A glutamate on one helix sits amid the binding site of the target, a carrier domain-containing protein from Pseudomonadota, with hydrophobic side chains alongside it. The binder is a 116-residue nanobody. Nothing here is measured in a laboratory: all structures are predicted, and every effect is judged from the computed interface.

Target sequence: MPLQNQLIEMLAQILQLNASSVIIMDGGTPLLGAIPEFDSMAVVTIITALEERFGFVVDDDEIDASVFETVGSLTVFVEAKLQEG

Starting nanobody: EVQLVESGGGLVQAGGSLRLFCAASGFTVSDYIMAWLRQAPGKRREWVALIFSLGRTLYADSVKDRFTISRDNAKNTVSLQMNSLKPEDTAIYFCARNRSGGALLWGQGTQVTVSS

Predicted starting complex, target first:
Amino acid sequence: MPLQNQLIEMLAQILQLNASSVIIMDGGTPLLGAIPEFDSMAVVTIITALEERFGFVVDDDEIDASVFETVGSLTVFVEAKLQEG
Amino acid sequence: EVQLVESGGGLVQAGGSLRLFCAASGFTVSDYIMAWLRQAPGKRREWVALIFSLGRTLYADSVKDRFTISRDNAKNTVSLQMNSLKPEDTAIYFCARNRSGGALLWGQGTQVTVSS
Repeated sequence: MPLQNQLIEMLAQILQLNASSVIIMDGGTPLLGAIPEFDSMAVVTIITALEERFGFVVDDDEIDASVFETVGSLTVFVEAKLQEG
Repeated sequence: EVQLVESGGGLVQAGGSLRLFCAASGFTVSDYIMAWLRQAPGKRREWVALIFSLGRTLYADSVKDRFTISRDNAKNTVSLQMNSLKPEDTAIYFCARNRSGGALLWGQGTQVTVSS
């Protein structure tokens, strides 16, 4: 839960989401395809921010659309990356 | 067992200041996104200020530069410093915790009345 809330913060900053949207977000909140600002450039920006904040490296072959399907799927991906280090 | 209790409300003159407090029990405020909302009589509840788990803040345009949300992790509290108060700030103010897989949690609120 703390990691998920940190990822919501990162998403809100990058996508400039308003507070009313943020306060209701949870693991089931859809991302890619559901939020207009969440495009391929946002994906690159988010991956870069993840690498910077958490200190891991994301290879191109680790990323597909399923990672960014929901807040929850992104959280699971980041959890897995943190356990590799 | 999980609870939010707001306090610090009262009557204040326009241009005055007031500080609200939110005491949390049953969870750690720094693990969640915490917010202040307000509801004036006959109106919908509206968002006022938000503090993220890592400490960044957001404000509604109507209160930007006048209100400051902050957090005291040692006391497990969130506060709202309200400066330059206006009659339109009159409302019941609620402290809230983000959903995070459940229902929104908020307290019973504290009344702020700004007289002209």

Numbering runs sequentially along each chain. Initially, the binder's CDR2 covers that glutamate, target Glu9, while CDR1 meets target Pro2, Asn5 and Ile8, and CDR3 reaches target Met1, Ile23, Ile24 and Asp26. Mutations are always in the binder. Each variant is built on and compared with the reference, the best design so far.

## Variant 1

Ser53 to Pro replaces a CDR2 residue that only grazes target Asn5, Gln6 and Glu9. The mutation is predicted to tighten binding and enters the reference. Proline packs against target Asn5, and its ring may also stiffen the loop in a suitable shape.

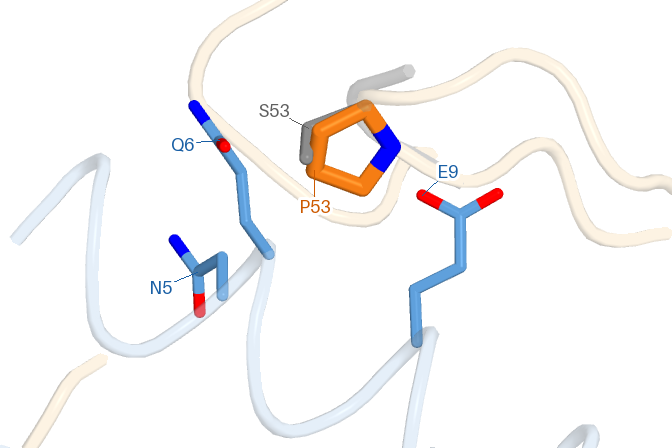
Ser53 to Pro beside target Asn5, Gln6 and Glu9, with the old side chain gray, the new one orange and target residues blue. In every panel, a dashed line is a polar contact in that particular model; some don't hold up in repeat predictions, and the text doesn't count them.

## Variant 2

Phe52 to Leu removes a CDR2 ring lying against target Glu9, Ala12 and Val22. The modelled variant looks neither better nor worse and is set aside. Leucine retains only the Glu9 contact, but binder Pro53 now also packs there, perhaps compensating.

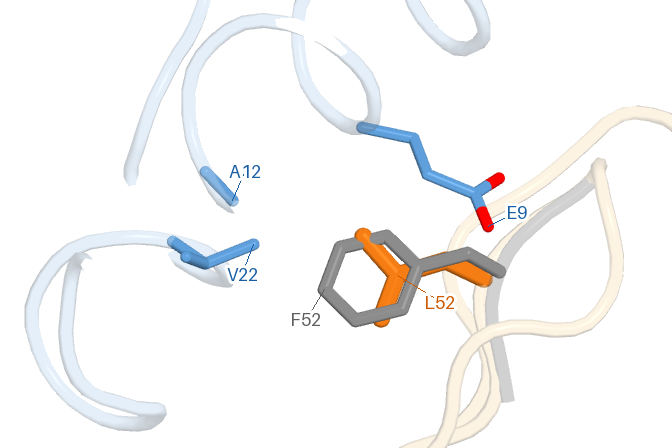
Phe52 to Leu with target Glu9, Ala12 and Val22.

## Variant 3

Tyr32 to Trp (CDR1) and Gly101 to Val (CDR3) enlarge residues that skim target Asn5 and Asp26, respectively. Modelled in complex, the variant seems no different, and the reference stands. Binder Leu50 gains contact with target Val22, but both new side chains remain peripheral, so their bulk probably goes unused.

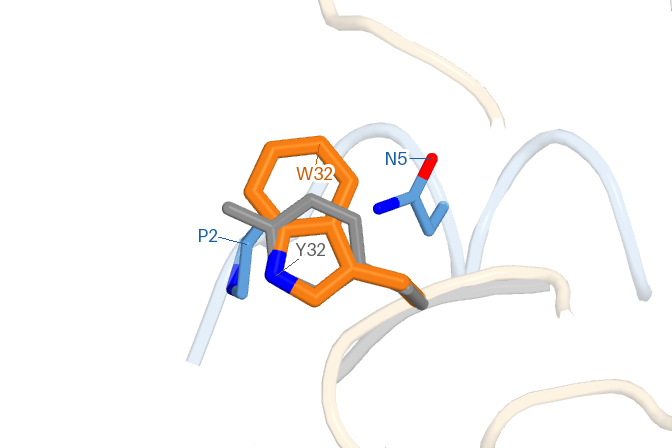
Tyr32 to Trp near target Pro2 and Asn5.

## Variant 4

Tyr32 to Phe, Arg56 to Leu and Leu104 to Phe span all three CDRs. Tyr32 brushes target Asn5, Arg56 lies against target Glu9 and Gln13, and Leu104 touches target Ile23. Predicted affinity improves, and all three are carried forward.

Phe32 packs on target Met1, and Phe104 covers target Ile23 and Ile24. Leu56 keeps arginine's contacts, including a backbone hydrogen bond to Glu9, while binder Arg99 regains its starting salt bridge to target Asp26. Broader hydrophobic contact plausibly helps, though no single mutation can be credited.

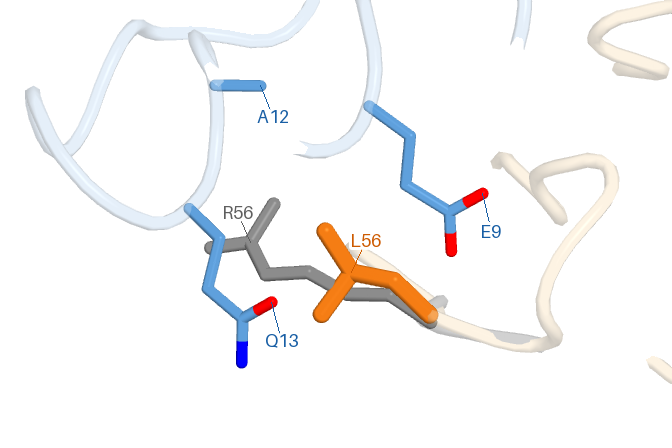
Arg56 to Leu with target Glu9, Ala12 and Gln13.

## Variant 5

Leu54 to Glu alters a CDR2 residue that packs on target Gln6, Glu9 and Arg53 and hydrogen-bonds to Glu9 through its backbone. Asn98 to Tyr replaces a CDR3 hydrogen-bond partner of target Asn5. The variant is dropped, with far weaker predicted binding. No reliable pose emerges; repulsion from target Glu9 or crowding by tyrosine could be responsible.

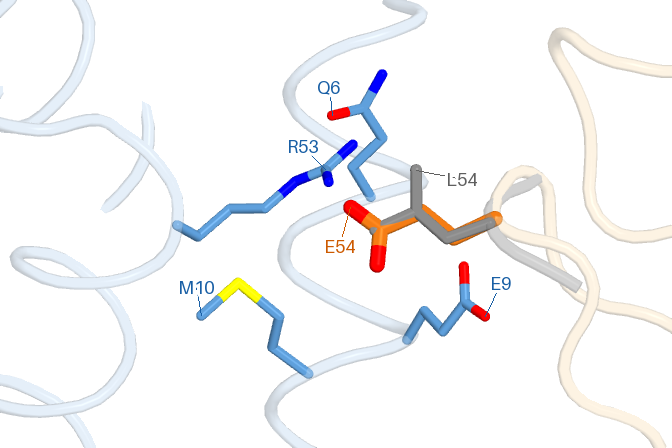
Leu54 to Glu, laid onto the earlier design's pose, with target Gln6, Glu9, Met10 and Arg53.

## Variant 6

Ile33 to Tyr, Leu50 to Ile and Phe52 to Asn change CDR1 and CDR2 residues that respectively touch target Ile8; Ala19 and Ile23; and Glu9, Ala12 and Val22. Together they are predicted to loosen binding greatly and are discarded. The complex cannot be placed with confidence. Reshaping three hydrophobic contacts, one into a polar amide, may spoil the fit.

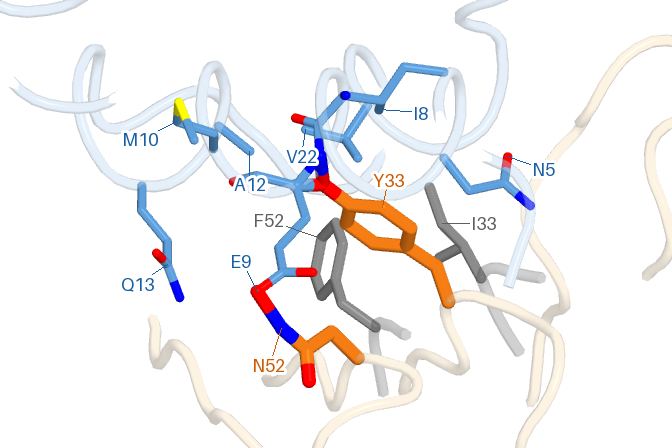
Ile33 to Tyr and Phe52 to Asn near target Asn5, Ile8, Glu9, Ala12 and Val22.

## Variant 7

Asn98 to Leu removes the side chain that hydrogen-bonds to target Asn5. The variant looks about equal to the reference in prediction and is not adopted. Leu98 and framework Trp47 now pack on target Ile23, while binder contacts with target Ile8, Ala12 and Asp26 lapse. Gains and losses appear to cancel.

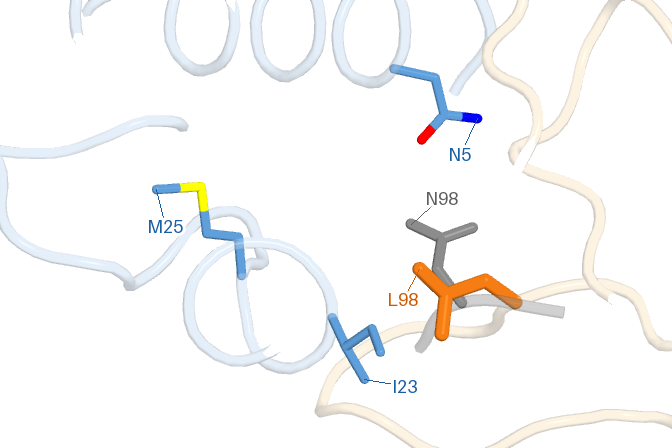
Asn98 to Leu with target Asn5, Ile23 and Met25.

## Variant 8

Ile33 to Val shortens the side chain touching target Ile8, and Phe52 to Tyr adds a hydroxyl to the ring on target Glu9, Ala12 and Val22. The modelled variant seems a much weaker binder and is rejected.

Val33 trades Ile8 for Val22, and Tyr52 keeps the ring's contacts. Binder Phe104 loses target Ile24, while Arg99 gains a backbone hydrogen bond with target Ile23. These modest shifts do not clearly explain so large a decline.

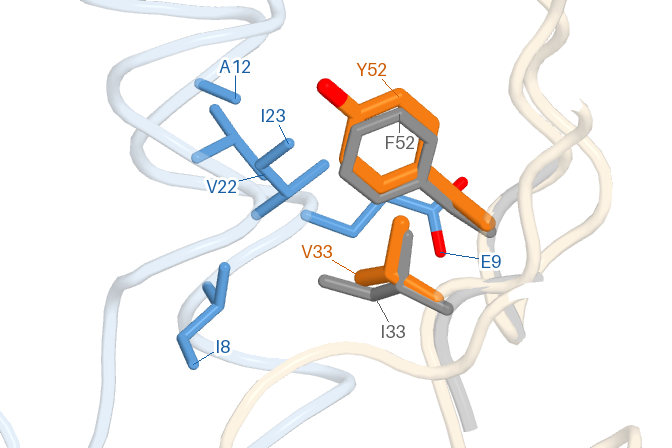
Phe52 to Tyr and Ile33 to Val with target Ile8, Glu9, Ala12, Val22 and Ile23.

## Variant 9

Leu50 to His, Asn98 to Gly and Ser100 to Gly replace residues contacting target Ala19 and Ile23, Asn5, and Met1, respectively. Predicted affinity falls sharply, so the reference is retained.

The pose shifts: His50 keeps only Ile23, the glycines make little or no contact, and interactions with target Ile8, Ala12 and Asp26 disappear, although binder Trp47 reaches Ile23. A more polar position 50 and a floppier CDR3 may both contribute.

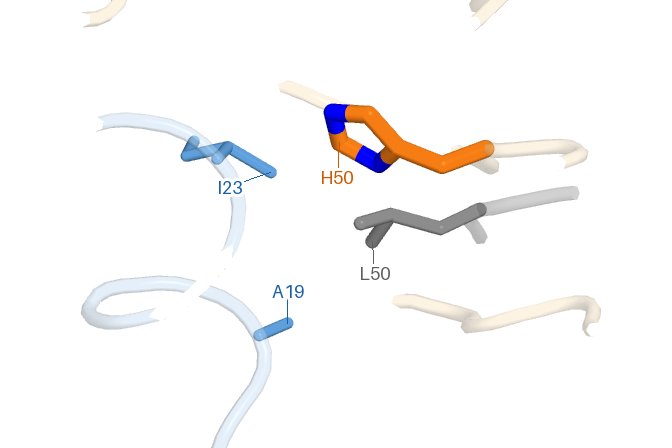
Leu50 to His with target Ala19 and Ile23.

## Variant 10

Leu54 to Ile and Asn98 to Thr change the residues facing target Gln6, Glu9 and Arg53, and target Asn5, respectively. This variant is dropped as a far poorer predicted binder. Its placement is uncertain. Both new side chains branch near the backbone, which may distort the loops. Since position 98 accepts leucine, position 54 is suspect, but it is never changed alone.

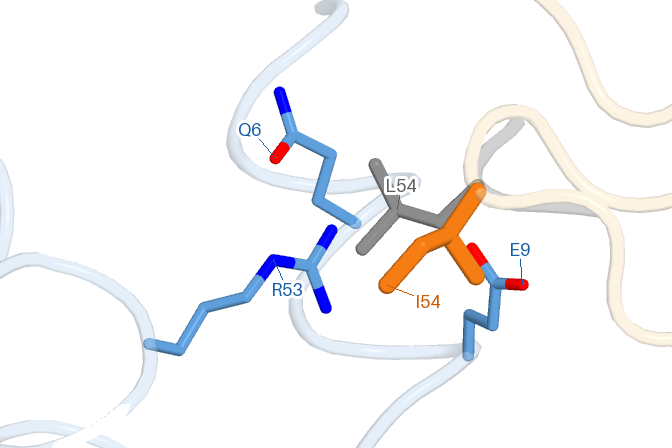
Leu54 to Ile with target Gln6, Glu9 and Arg53.

## Variant 11

Phe52 to Arg and Pro53 to Arg replace the CDR2 contacts with target Glu9, Ala12, Val22 and Asn5. The pair is predicted to loosen binding severely and is not kept. No trustworthy pose results. Despite the nearby glutamate, two long, charged side chains probably fit poorly against the helix.

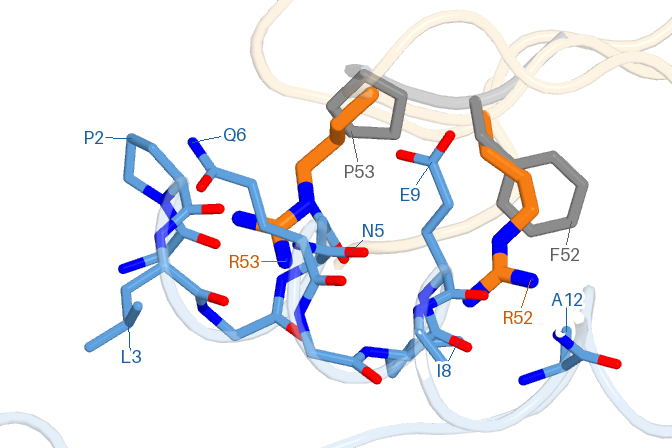
Phe52 to Arg and Pro53 to Arg, laid onto the earlier design's pose, near target residues including Asn5, Glu9 and Ala12.

## Variant 12

Phe52 to Leu again removes the ring on target Glu9, Ala12 and Val22, now with Arg99 to Ile, which replaces the salt-bridge partner of target Asp26. The modelled variant looks like a better binder and becomes the reference.

Leu52 touches Glu9, and Ile99 merely grazes target Met1. Binder Trp47 gains target Ile23, and Leu50 and Leu58 gain target Val22, while Phe104 loses target Ile24. This repacking may explain the improvement, although Leu52 alone was neutral in an earlier background.

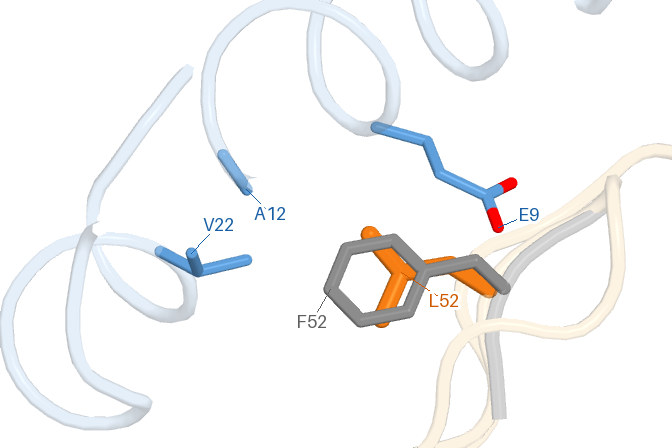
Phe52 to Leu beside target Glu9, Ala12 and Val22.

## Variant 13

Ala103 to Arg changes a CDR3 residue with no persistent target contact. In the modelled complex, binding seems unchanged, and alanine stays. Arginine also finds no partner, suggesting that this position lies outside the interface.

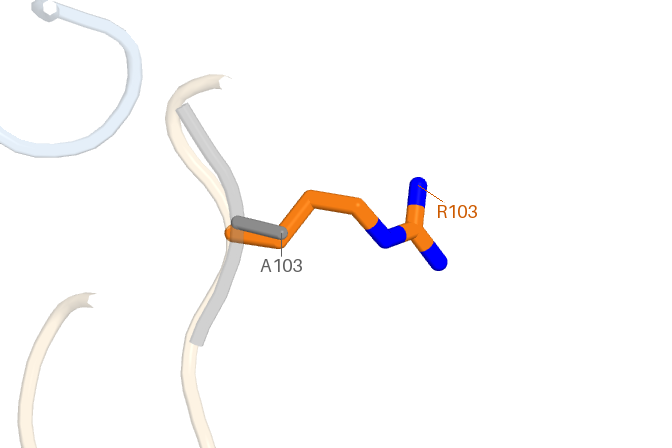
Ala103 to Arg, with no target residue close enough to draw.

## Variant 14

Phe32 to Leu, Ile99 to Val and Gly101 to Ala alter one residue packed on target Met1 and two that skim target Met1 and Asp26. Computed affinity weakens greatly, and the mutations are discarded. Leu32 and Val99 both lose Met1, while Ala101 still grazes Asp26. These small losses hardly account for the effect; restricting the loop at Gly101 is doubtful too, since valine was tolerated there earlier.

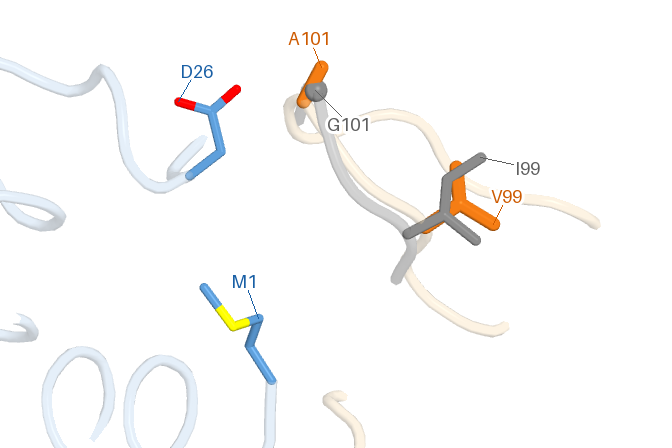
Gly101 to Ala and Ile99 to Val with target Met1 and Asp26.

## Variant 15

Phe32 to Ser and Phe104 to Tyr change the rings on target Met1 and Ile23, respectively. The prediction shows neither gain nor loss, and both phenylalanines stay. Tyr104 still packs on Ile23, whereas Ser32 only brushes target Asn5. The Met1 contact from position 32 thus seems dispensable, and is unlikely to explain the previous result alone.

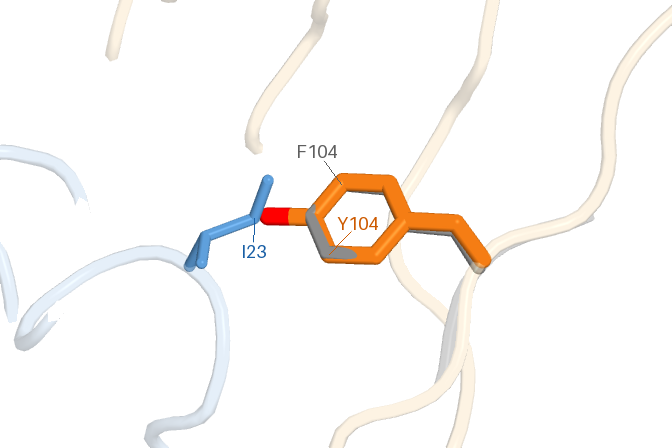
Phe104 to Tyr with target Ile23.

## Variant 16

Ile99 to Arg and Ser100 to Gln replace two CDR3 residues that scarcely reach target Met1. Together they are predicted to tighten binding and are kept.

Arg99 restores the salt bridge to target Asp26 and hydrogen-bonds to the backbone of target Ile24. Gln100 packs on target Met1, and binder Phe104 recovers Ile24. Longer side chains probably secure this edge of the site, though their contributions are not separated.

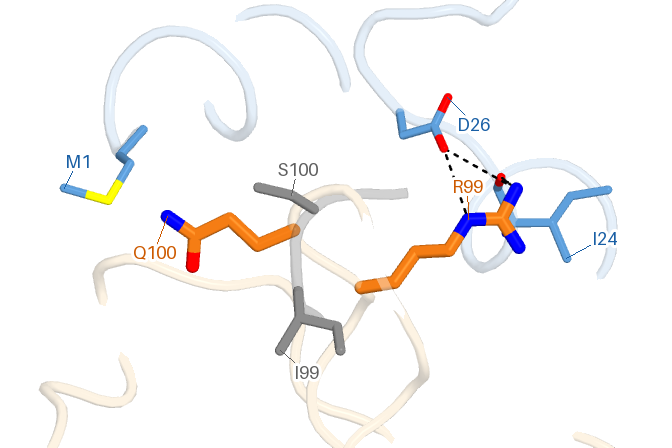
Ile99 to Arg and Ser100 to Gln with target Met1, Ile24 and Asp26.

## Final design

Variant 16 is the best overall, with a confidently modelled interface and far better predicted binding than the start. It carries Tyr32 to Phe, Phe52 to Leu, Ser53 to Pro, Arg56 to Leu, Ser100 to Gln and Leu104 to Phe.

Final sequence: EVQLVESGGGLVQAGGSLRLFCAASGFTVSDFIMAWLRQAPGKRREWVALILPLGLTLYADSVKDRFTISRDNAKNTVSLQMNSLKPEDTAIYFCARNRQGGAFLWGQGTQVTVSS

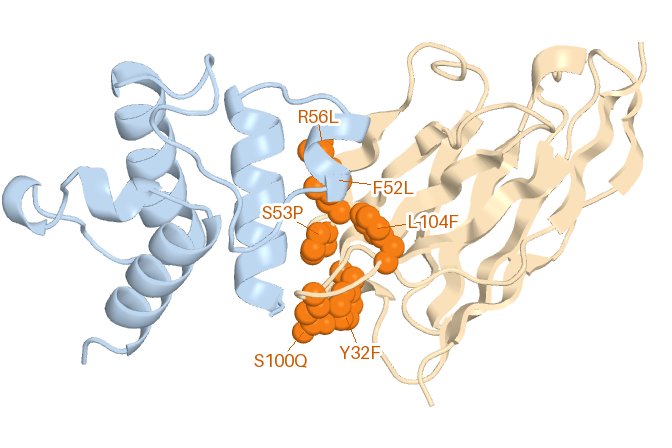
The final complex, with the target pale blue, the binder pale orange and side chains that differ from the start as orange spheres.

## What the target wants

The predictions favor a largely hydrophobic CDR2 around target Glu9: Leu52, Pro53, Leu54 and Leu56, with the backbone at positions 54 to 56 supplying hydrogen bonds. They also favor nonpolar cover for target Ile8, Ala19, Val22, Ile23 and Ile24, from binder Ile33, Trp47, Leu50, Leu58 and an aromatic residue at 104. In CDR3, the preferred arrangement pairs Asn98 with target Asn5, Arg99 with target Asp26, and Gln100 with target Met1, although leucine at 98 and isoleucine at 99 are tolerated.

Bulk at binder positions 32, 101 and 103 brings no predicted gain where tried. The combinations to avoid place polar or charged residues at binder positions 50 and 52 to 54, reshape Ile33 or Leu54, put glycines at 98 and 100, or join Leu32 with Val99 and Ala101. Each large predicted loss involves several mutations, so these cautions apply to combinations rather than to single residues.